Reading a minibinder interface on a HAD family hydrolase

The target is a hydrolase of the haloacid dehalogenase (HAD) family from Enterococcaceae. The site considered here is a surface of helices and loops, and the binder is a 79-residue minibinder.

Target sequence: MIKTVLFDVDGTILDTEFVMIKSLQKTLKEEKNLDVPEENLEYILGIPGKKAIERYSSSGEEVDKLHACWSENVKQYSHLATLFPQVEEALTKLKENEIQIGIVTSKTNEEMENEFEHFGLSKLFDISVTASDTTKHKPNPEPILYALNKLGSLPEETIYIGDSIYDMHSSQSAGAKFALAKWGAKENPLFSSADIRLETPLEILQHLK

Starting binder sequence: SPRYAGGLDKEEADEVAVRVSKIILEAFADDEFEEPARKLRDVMRAFGVTPDHVRELFAPYFDDEFADNLDRGLMIAAR

Folding the sequences together gives this model.
């Protein structure tokens, strides 16, 4: 019987795909004077950031410079993130089923304030654990264990929903089940170890027993 | 049937990927690579693959942080 569901934010609640594309487009315009259409940048969504930059770089030094510029521009475009479809409905239905819900995120307190609070969803969560709350971070289990301790929840009665291998390792190391948020995750054979695979946020309601 | 690095079939390649990923995530989580590197060596011996074969299996899926930790683990395993 599941009594607690914990959520990552990026790639699970928030869709940041457009943020990554727009920030890279700006970086290439500012640093290389290149006008690259958005559709030509979609390739970046499944590969490492430094690998994505290599095609626009002439040296390893330039890769590092452009990557740093891109990271800075991501901050300027963070307001373009959107909620994934069905997320708010899933959260509401979990509350109606008397499930405790929480956030466990790698975002800092400042990032949550700037990037998440305006969606008006924070009141639905019984707890939010950020990178500011713990000393160790994902893939370490500490953030998950911190949330469970504060909620009085048992790991064996808990599902963590996330989109990355770091989420998977962190939650499973804490003794909780990991549910892969396929709507935000890229295909990856490494997810063969996921306990649950969700096609949509609402599917979590099928896994509460 | 497609072949992967080191002559592995798909099932073997997937199993190596899963075992290696678990080892590296454990090493990364605790910032401790001595025991994980021994485990990596054991996996490589069991499947007859080299560190370069392992790097090739992960190339499509590396983010920078995983790639750095994988490389550290493989370098220690090769000692």
């Amino acid at each position: 019987m599941i009594k607690t569901v914990l959520f990552d934010v990026d790639g699970t609640i928030l869709d940041t795909e457009f943020v990554m594309i727009k920030s890279l487009q700006k970086t290439l315009k500012e640093e290389k004077n290149l006008d690259v259409p958005e559709e030509n940048l979609e390739y970046i969504l499944g590969i490492p950031g430094k690998k994505a930059i290599e095609r626009y770089s002439s040296s390893g030094e330039e890769v590092d410079k452009l990557h740093a510029c891109w990271s800075e521009n991501v901050k300027q475009y963070s307001h373009l993130a959107t909620l994934f479809p069905q997320v708010e409905e899933a959260l509401t239905k979990l509350k109606e089923n008397e499930i405790q819900i929480g956030i466990v995120t790698s975002k800092t307190n400042e990032e949550m304030e700037n990037e998440f609070e305006h969606f008006g969803l924070s009141k639905l969560f019984d707890i939010s654990v950020t990178a500011s709350d713990t000393t160790k971070h994902k893939p370490n289990p500490e953030p998950i264990l911190y949330a469970l301790n504060k909620l009085g929840s048992l790991p064996e009665e808990t599902i963590y929903i996330g989109d990355s291998i770091y989420d998977m390792h962190s939650s499973q190391s804490a003794g909780a089940k990991f549910a892969l948020a396929k709507w935000g995750a890229k295909e990856n054979p490494l997810f063969s170890s996921a306990d649950i695979r969700l096609e949509t946020p609402l599917e979590i309601l099928q896994h509460l027993k | 049937s497609p072949r992967y690095a080191g002559g592995l079939d798909k099932e073997e390649a997937d199993e190596v990927a899963v075992r290696v990923s678990k080892i590296i995530l454990e090493a990364f989580a605790d910032d401790e690579f001595e025991e994980p590197a021994r485990k990596l060596r054991d996996v490589m011996r069991a499947f007859g693959v080299t560190p370069d074969h392992v790097r090739e299996l992960f190339a499509p899926y590396f983010d920078d942080e995983f790639a750095d930790n994988l490389d550290r683990g493989l370098m220690i395993a090769a000692r």

The site includes target Ile165, Tyr166 and His169 on a helix, with Pro139, Asn140, Pro189 and Leu190 in loops. All structures and binding outcomes here are computed predictions, and none comes from an assay. Each variant carries one mutation in the binder and is compared with the parent sequence, meaning the best design up to that point.

Is predicted binding preserved when phenylalanine 66, in the binder's fourth helix, is mutated to tryptophan?

Result: No, it is reduced. Phe66 rests against target Ile165 and forms a backbone hydrogen bond with target Tyr166. With tryptophan, the binder cannot be placed reliably on the target, perhaps because the double ring needs too much room.

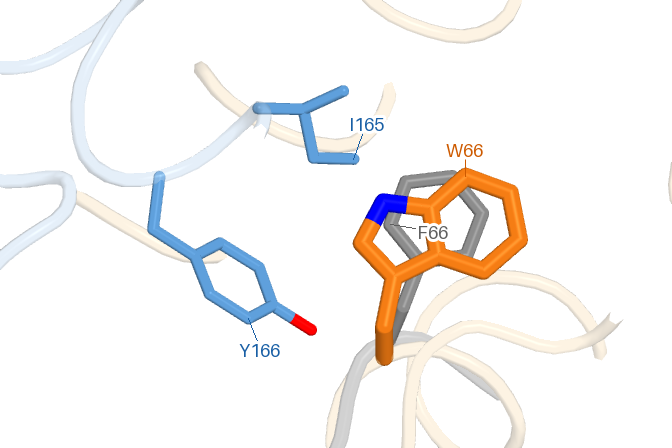
Phenylalanine 66 to tryptophan beside target Ile165 and Tyr166, with the old side chain gray, the new one orange and target residues blue. The close-ups each come from a single predicted structure, whose polar contacts are dashed; some don't hold up in repeat predictions, and the text doesn't count them.

Mutating glutamate 26 to glutamine, in the first helix, would impair recognition of the target. True?

Result: Not true; recognition is predicted to improve. Glu26 only grazes target His169, whereas Gln26 lies against it and forms a hydrogen bond. The neutral amide can both donate and accept hydrogen bonds, which may suit this histidine better. This variant becomes the parent sequence.

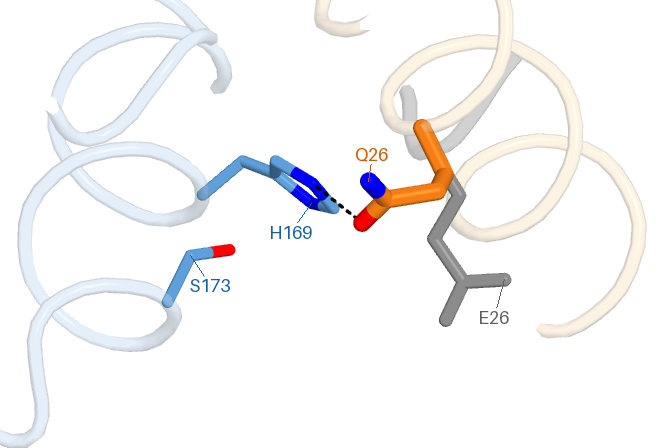
Glutamate 26 to glutamine, with target His169 and Ser173.

What is phenylalanine 66 to glutamine likely to do to binding?

Result: Likely diminish it. Gln66 touches and hydrogen bonds to target Tyr166, where Phe66 offers a backbone bond. Binder Asp14 and Tyr61 gain contacts with target Pro189 and Leu190, respectively, but binder Asp63 loses its hydrogen bond to Tyr166. That loss may outweigh the gains, and Phe66 stays.

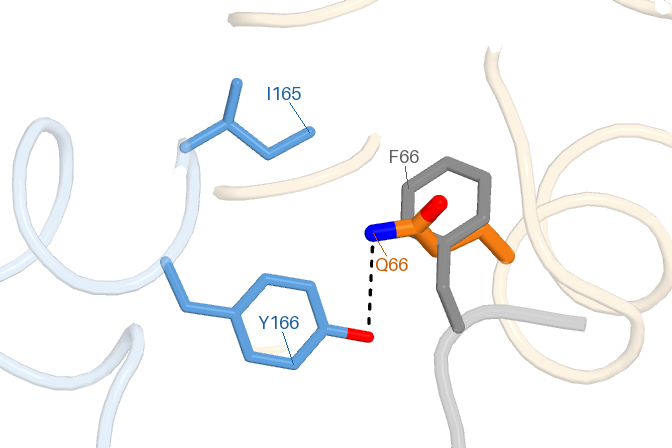
Phenylalanine 66 to glutamine, with target Ile165 and Tyr166.

Is binding preserved in the phenylalanine 66 to histidine variant?

Result: Yes, predicted binding is essentially preserved. His66 meets target Tyr166 much as glutamine does, with the same gains elsewhere, but binder Asp63 keeps its hydrogen bond. A single flat ring may fit here better than a flexible amide or a double ring. With no clear advantage, the mutation is not carried forward.

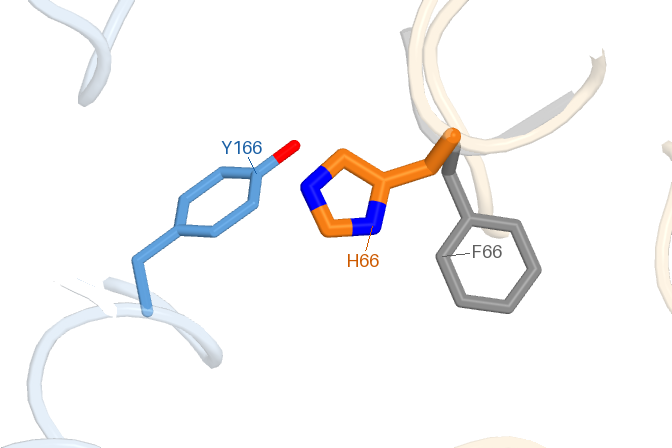
Phenylalanine 66 to histidine beside target Tyr166, with the old binder overlaid on the new pose.

Mutating glutamate 65 to phenylalanine, in the fourth helix, would impair recognition. True?

Result: True, recognition is predicted to suffer. Glu65 scarcely reaches target Tyr166, while Phe65 settles against it. The added contact does not explain the decline, and it shows that touching more of the target need not help. Glu65 stays.

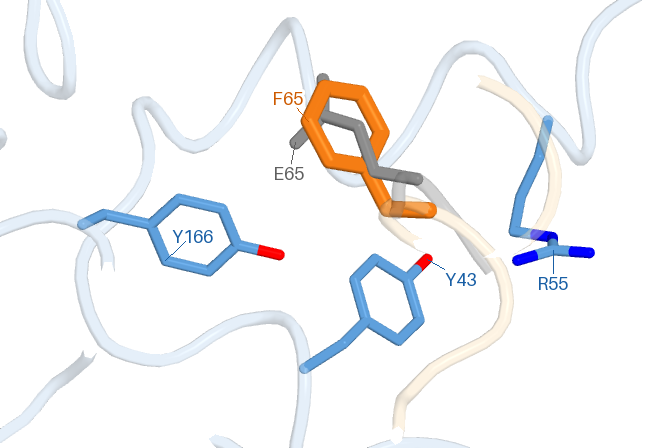
Glutamate 65 to phenylalanine with target Tyr43, Arg55 and Tyr166, the old binder overlaid on the new pose.

What is tyrosine 61 to threonine, in the loop before the fourth helix, likely to do to binding?

Result: Likely weaken it. Tyr61 lies against target Pro189, but Thr61 has no lasting contact with the target. Aromatic rings often pair well with proline, and threonine is probably too short to replace that surface.

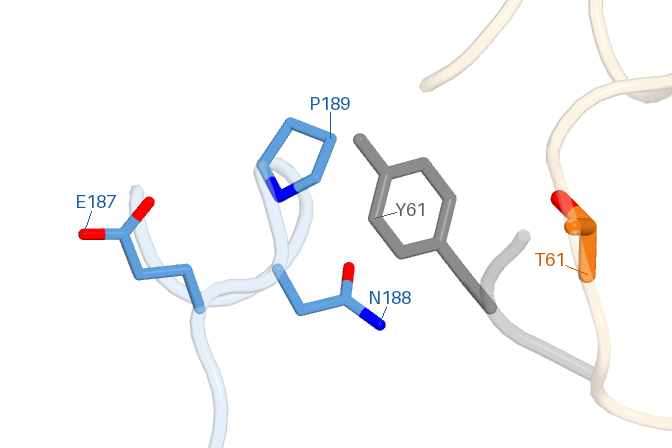
Tyrosine 61 to threonine, with target Glu187, Asn188 and Pro189.

Is binding preserved when aspartate 30, in the first helix, is mutated to serine?

Result: No, predicted binding is reduced. Asp30 brushes target Asn140, and Ser30 makes no consistent contact. Binder Gln26 also stops packing against target His169, so the aspartate may matter indirectly, by helping to position this part of the helix.

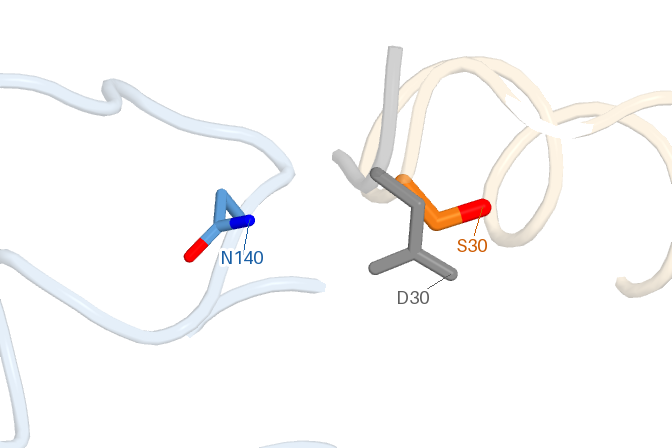
Aspartate 30 to serine, with target Asn140.

Mutating leucine 25 to histidine, in the first helix, would impair recognition. True?

Result: True, and the predicted loss is large. Leu25 nestles among target Pro139, Ile165, Tyr166 and His169, whereas the histidine variant has no dependable bound arrangement. This cluster of rings and hydrocarbon probably calls for a nonpolar partner, and a polar imidazole would be a poor substitute.

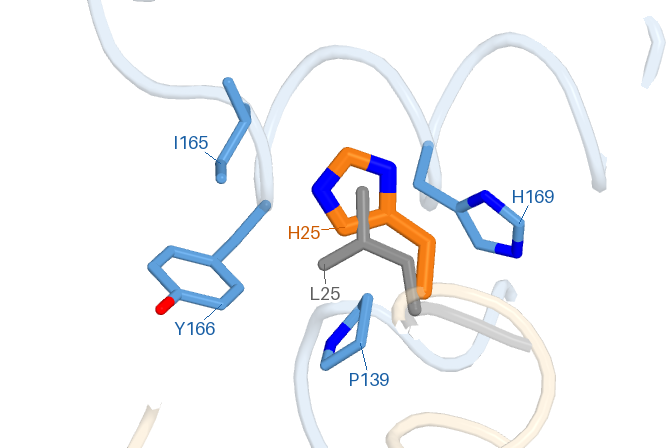
Leucine 25 to histidine among target Pro139, Ile165, Tyr166 and His169, with the variant overlaid on the earlier design's pose.

What is phenylalanine 28 to methionine, one helical turn past Leu25, likely to do to binding?

Result: Likely enhance it. Both side chains contact target Pro139 and Tyr166, but with Met28, binder Val18 and Lys22 also reach target Leu190. Methionine is hydrophobic yet slimmer and more flexible, which may let the first helix settle more favorably. The parent sequence now carries Gln26 and Met28.

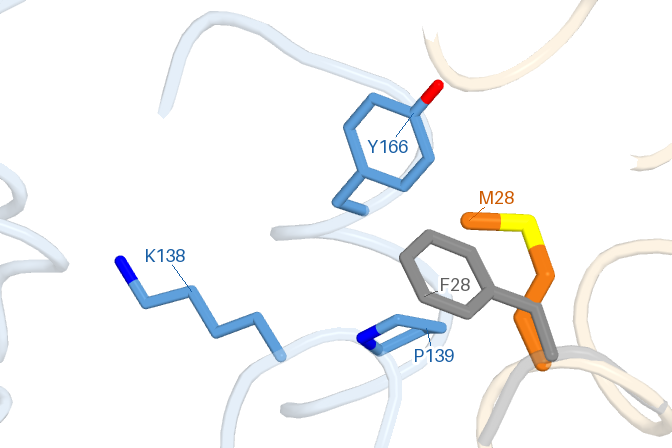
Phenylalanine 28 to methionine, with target Lys138, Pro139 and Tyr166.

Is binding preserved in the tyrosine 61 to valine variant?

Result: No, it is predicted to drop. Valine still touches target Pro189, but binder Asp64 loses a hydrogen bond to target His67. Merely reaching the proline seems insufficient, and the broad tyrosine ring may also help hold the neighboring binder residues in place.

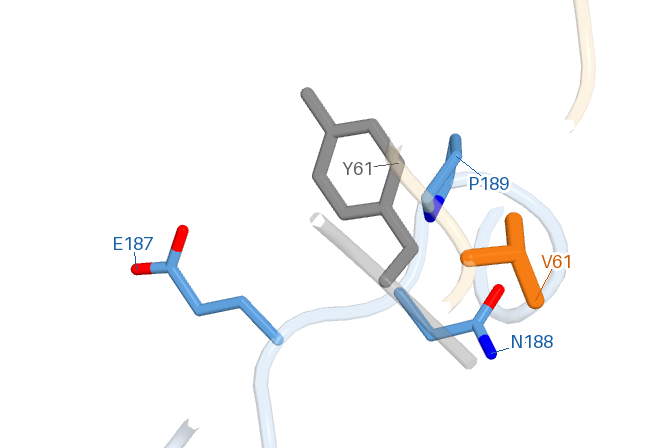
Tyrosine 61 to valine, with target Glu187, Asn188 and Pro189.

Mutating alanine 46 to glutamate, in the second helix, would impair recognition. True?

Result: Not true; predicted recognition stays steady. Neither residue makes sustained contact with the target. A hydrogen bond appears elsewhere, between binder Lys22 and target Ser193, but brings no clear benefit, and the parent sequence keeps Ala46.

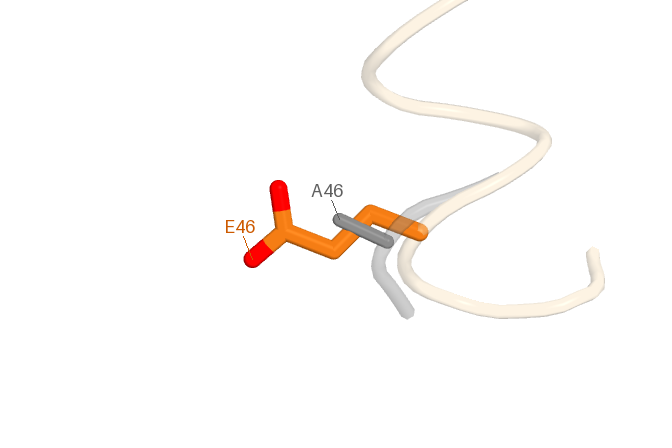
Alanine 46 to glutamate, with no target residue near enough to be drawn.

What is aspartate 14 to glutamate, in the first helix, likely to do to binding?

Result: Likely nothing. Asp14 only skims target Pro189, and the longer Glu14 finds no regular partner on the target. The charge is unchanged and the lost contact is marginal, so little seems to be at stake. Asp14 stays.

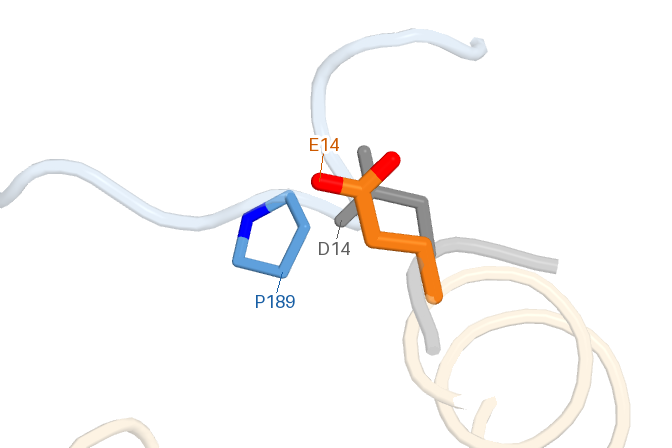
Aspartate 14 to glutamate, with target Pro189.

Is binding preserved in the leucine 25 to serine variant?

Result: No, predicted binding falls sharply. Leucine's fit against target Pro139, Ile165, Tyr166 and His169 gives way to a complex too uncertain to interpret. Serine and histidine differ greatly in size but are both polar, which suggests that this position needs hydrophobic bulk.

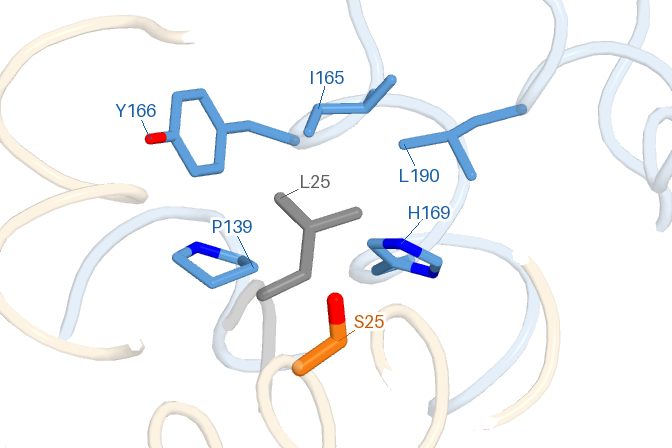
Leucine 25 to serine, with target Pro139, Ile165, Tyr166, His169 and Leu190.

Mutating tyrosine 61 to isoleucine would impair recognition. True?

Result: True, recognition is expected to weaken. Ile61 keeps the contact with target Pro189, but binder Lys22 no longer rests on target Leu190. Threonine, valine and isoleucine all branch close to the backbone and lack a ring, and either feature could explain why they trail tyrosine.

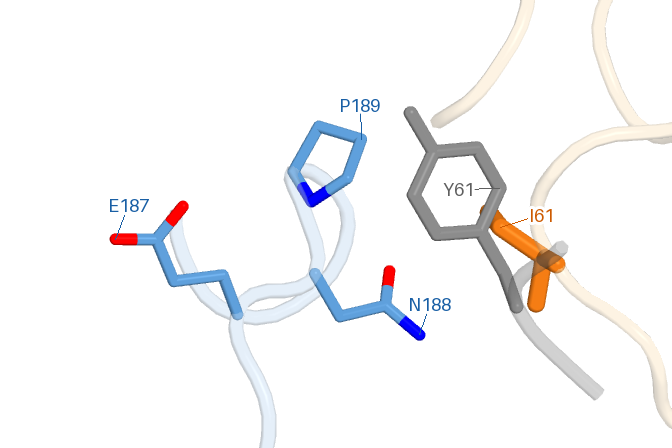
Tyrosine 61 to isoleucine, with target Glu187, Asn188 and Pro189.

What is alanine 29 to tryptophan, in the first helix, likely to do to binding?

Result: Likely diminish it greatly. Ala29 sits against target Pro139 and Asn140, close enough for a backbone hydrogen bond to Asn140. The tryptophan variant yields no trustworthy placement, probably because so close an approach leaves no space for a large ring.

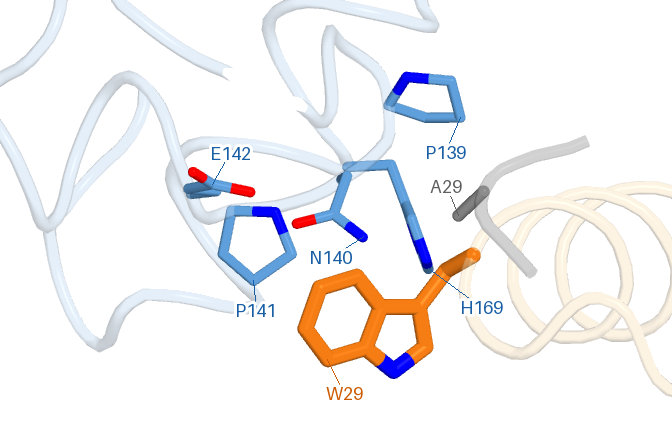
Alanine 29 to tryptophan, with target Pro139, Asn140, Pro141, Glu142 and His169.

Is binding preserved in the alanine 29 to isoleucine variant?

Result: No, it is predicted to be much reduced. Ile29 still contacts target Pro139 and Asn140, but the backbone hydrogen bond is gone. Binder Gln26 loses both its bond and its packing with target His169, and binder Lys22 leaves target Leu190. Even this moderate bulk appears to lever the helix out of position.

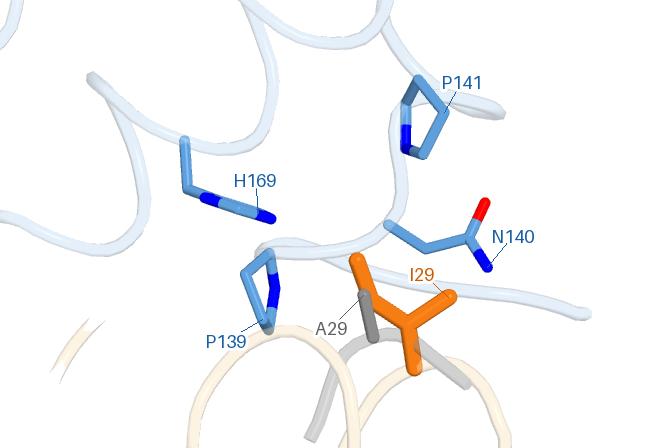
Alanine 29 to isoleucine, with target Pro139, Asn140, Pro141 and His169.

Mutating alanine 46 to arginine would impair recognition. True?

Result: Not true; computed recognition is about the same. Like alanine, arginine has no stable contact with the target. Tolerance of either charge fits a position outside the interface, and the parent sequence is unchanged.

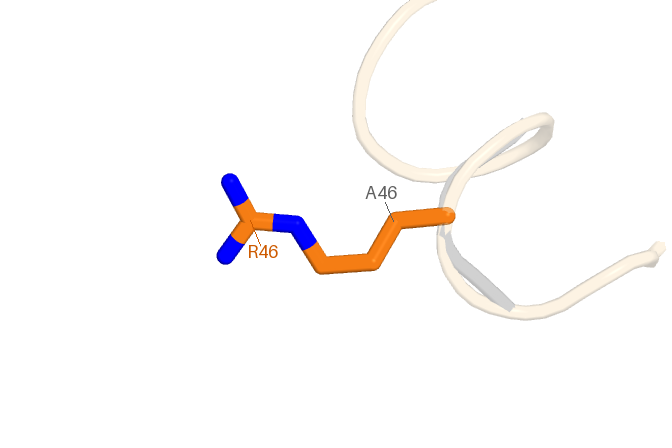
Alanine 46 to arginine, with the old binder overlaid on the new pose and no target residue near enough to be drawn.

What is phenylalanine 62 to isoleucine, in the loop beside Tyr61, likely to do to binding?

Result: Likely enhance it greatly. Phe62 presses against target Ile165 and Asn188, while Ile62 only lightly touches target Ile47, Pro48 and Leu190. Elsewhere, binder Asp14 now rests on target Pro189, and binder Lys22 hydrogen bonds to target Ser193. Binder Phe58 takes up contact with Leu190 as binder Val18, Ser21 and Lys22 give it up. Removing the ring may allow the binder to seat itself better, although no single new contact can be credited. The mutation is kept.

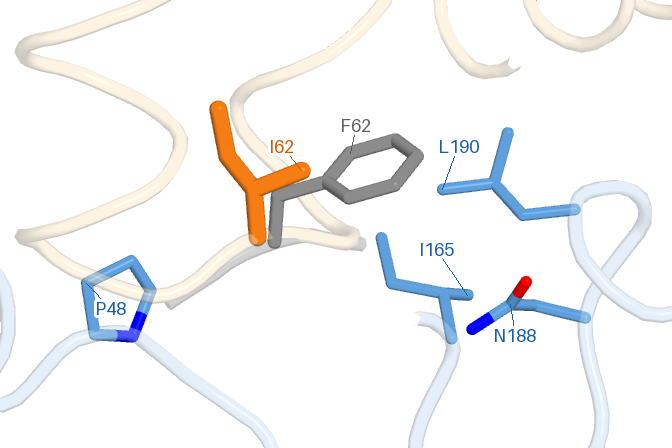
Phenylalanine 62 to isoleucine, with target Pro48, Ile165, Asn188 and Leu190.

The best design of the series combines glutamate 26 to glutamine, phenylalanine 28 to methionine and phenylalanine 62 to isoleucine. Its predicted binding is far better than that of the starting design, and its interface is modelled with confidence.

Final binder sequence: SPRYAGGLDKEEADEVAVRVSKIILQAMADDEFEEPARKLRDVMRAFGVTPDHVRELFAPYIDDEFADNLDRGLMIAAR

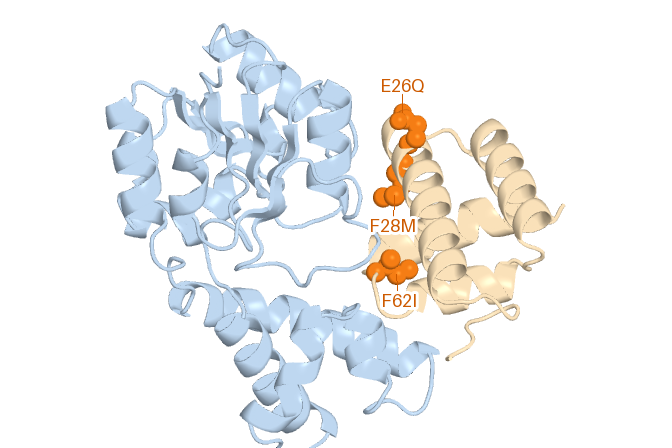
The whole final complex, with the target pale blue, the binder pale orange and the side chains that differ from the start shown as orange spheres.

For this target, the predictions favor a first helix that fits closely against the patch formed by target Pro139, Asn140, Ile165, Tyr166 and His169. Binder positions 25 and 29 are the least forgiving of those tested: the former calls for a hydrophobic side chain such as leucine, the latter for one as small as alanine. Between them, flexible methionine is preferred to phenylalanine at 28, and glutamine at 26 supplies a neutral hydrogen bonding partner for target His169.

In the binder's loop and fourth helix, the predictions favor tyrosine at 61 against target Asn188, Pro189 and Leu190, isoleucine over phenylalanine at 62, and a single ring, phenylalanine or histidine, at 66. Hydrogen bonds from binder Asp63 to target Tyr166, and from binder Asp64 to target His67 and the backbone of target Lys50, also appear worth preserving, though neither aspartate is tested directly. Binder position 46 accepts either charge, and position 14 either acidic residue.

The changes to avoid in the binder, according to the predictions, are above all polar residues at 25 and added bulk at 29. Smaller but clear costs come with threonine, valine or isoleucine at 61, tryptophan or glutamine at 66, serine at 30 and phenylalanine at 65.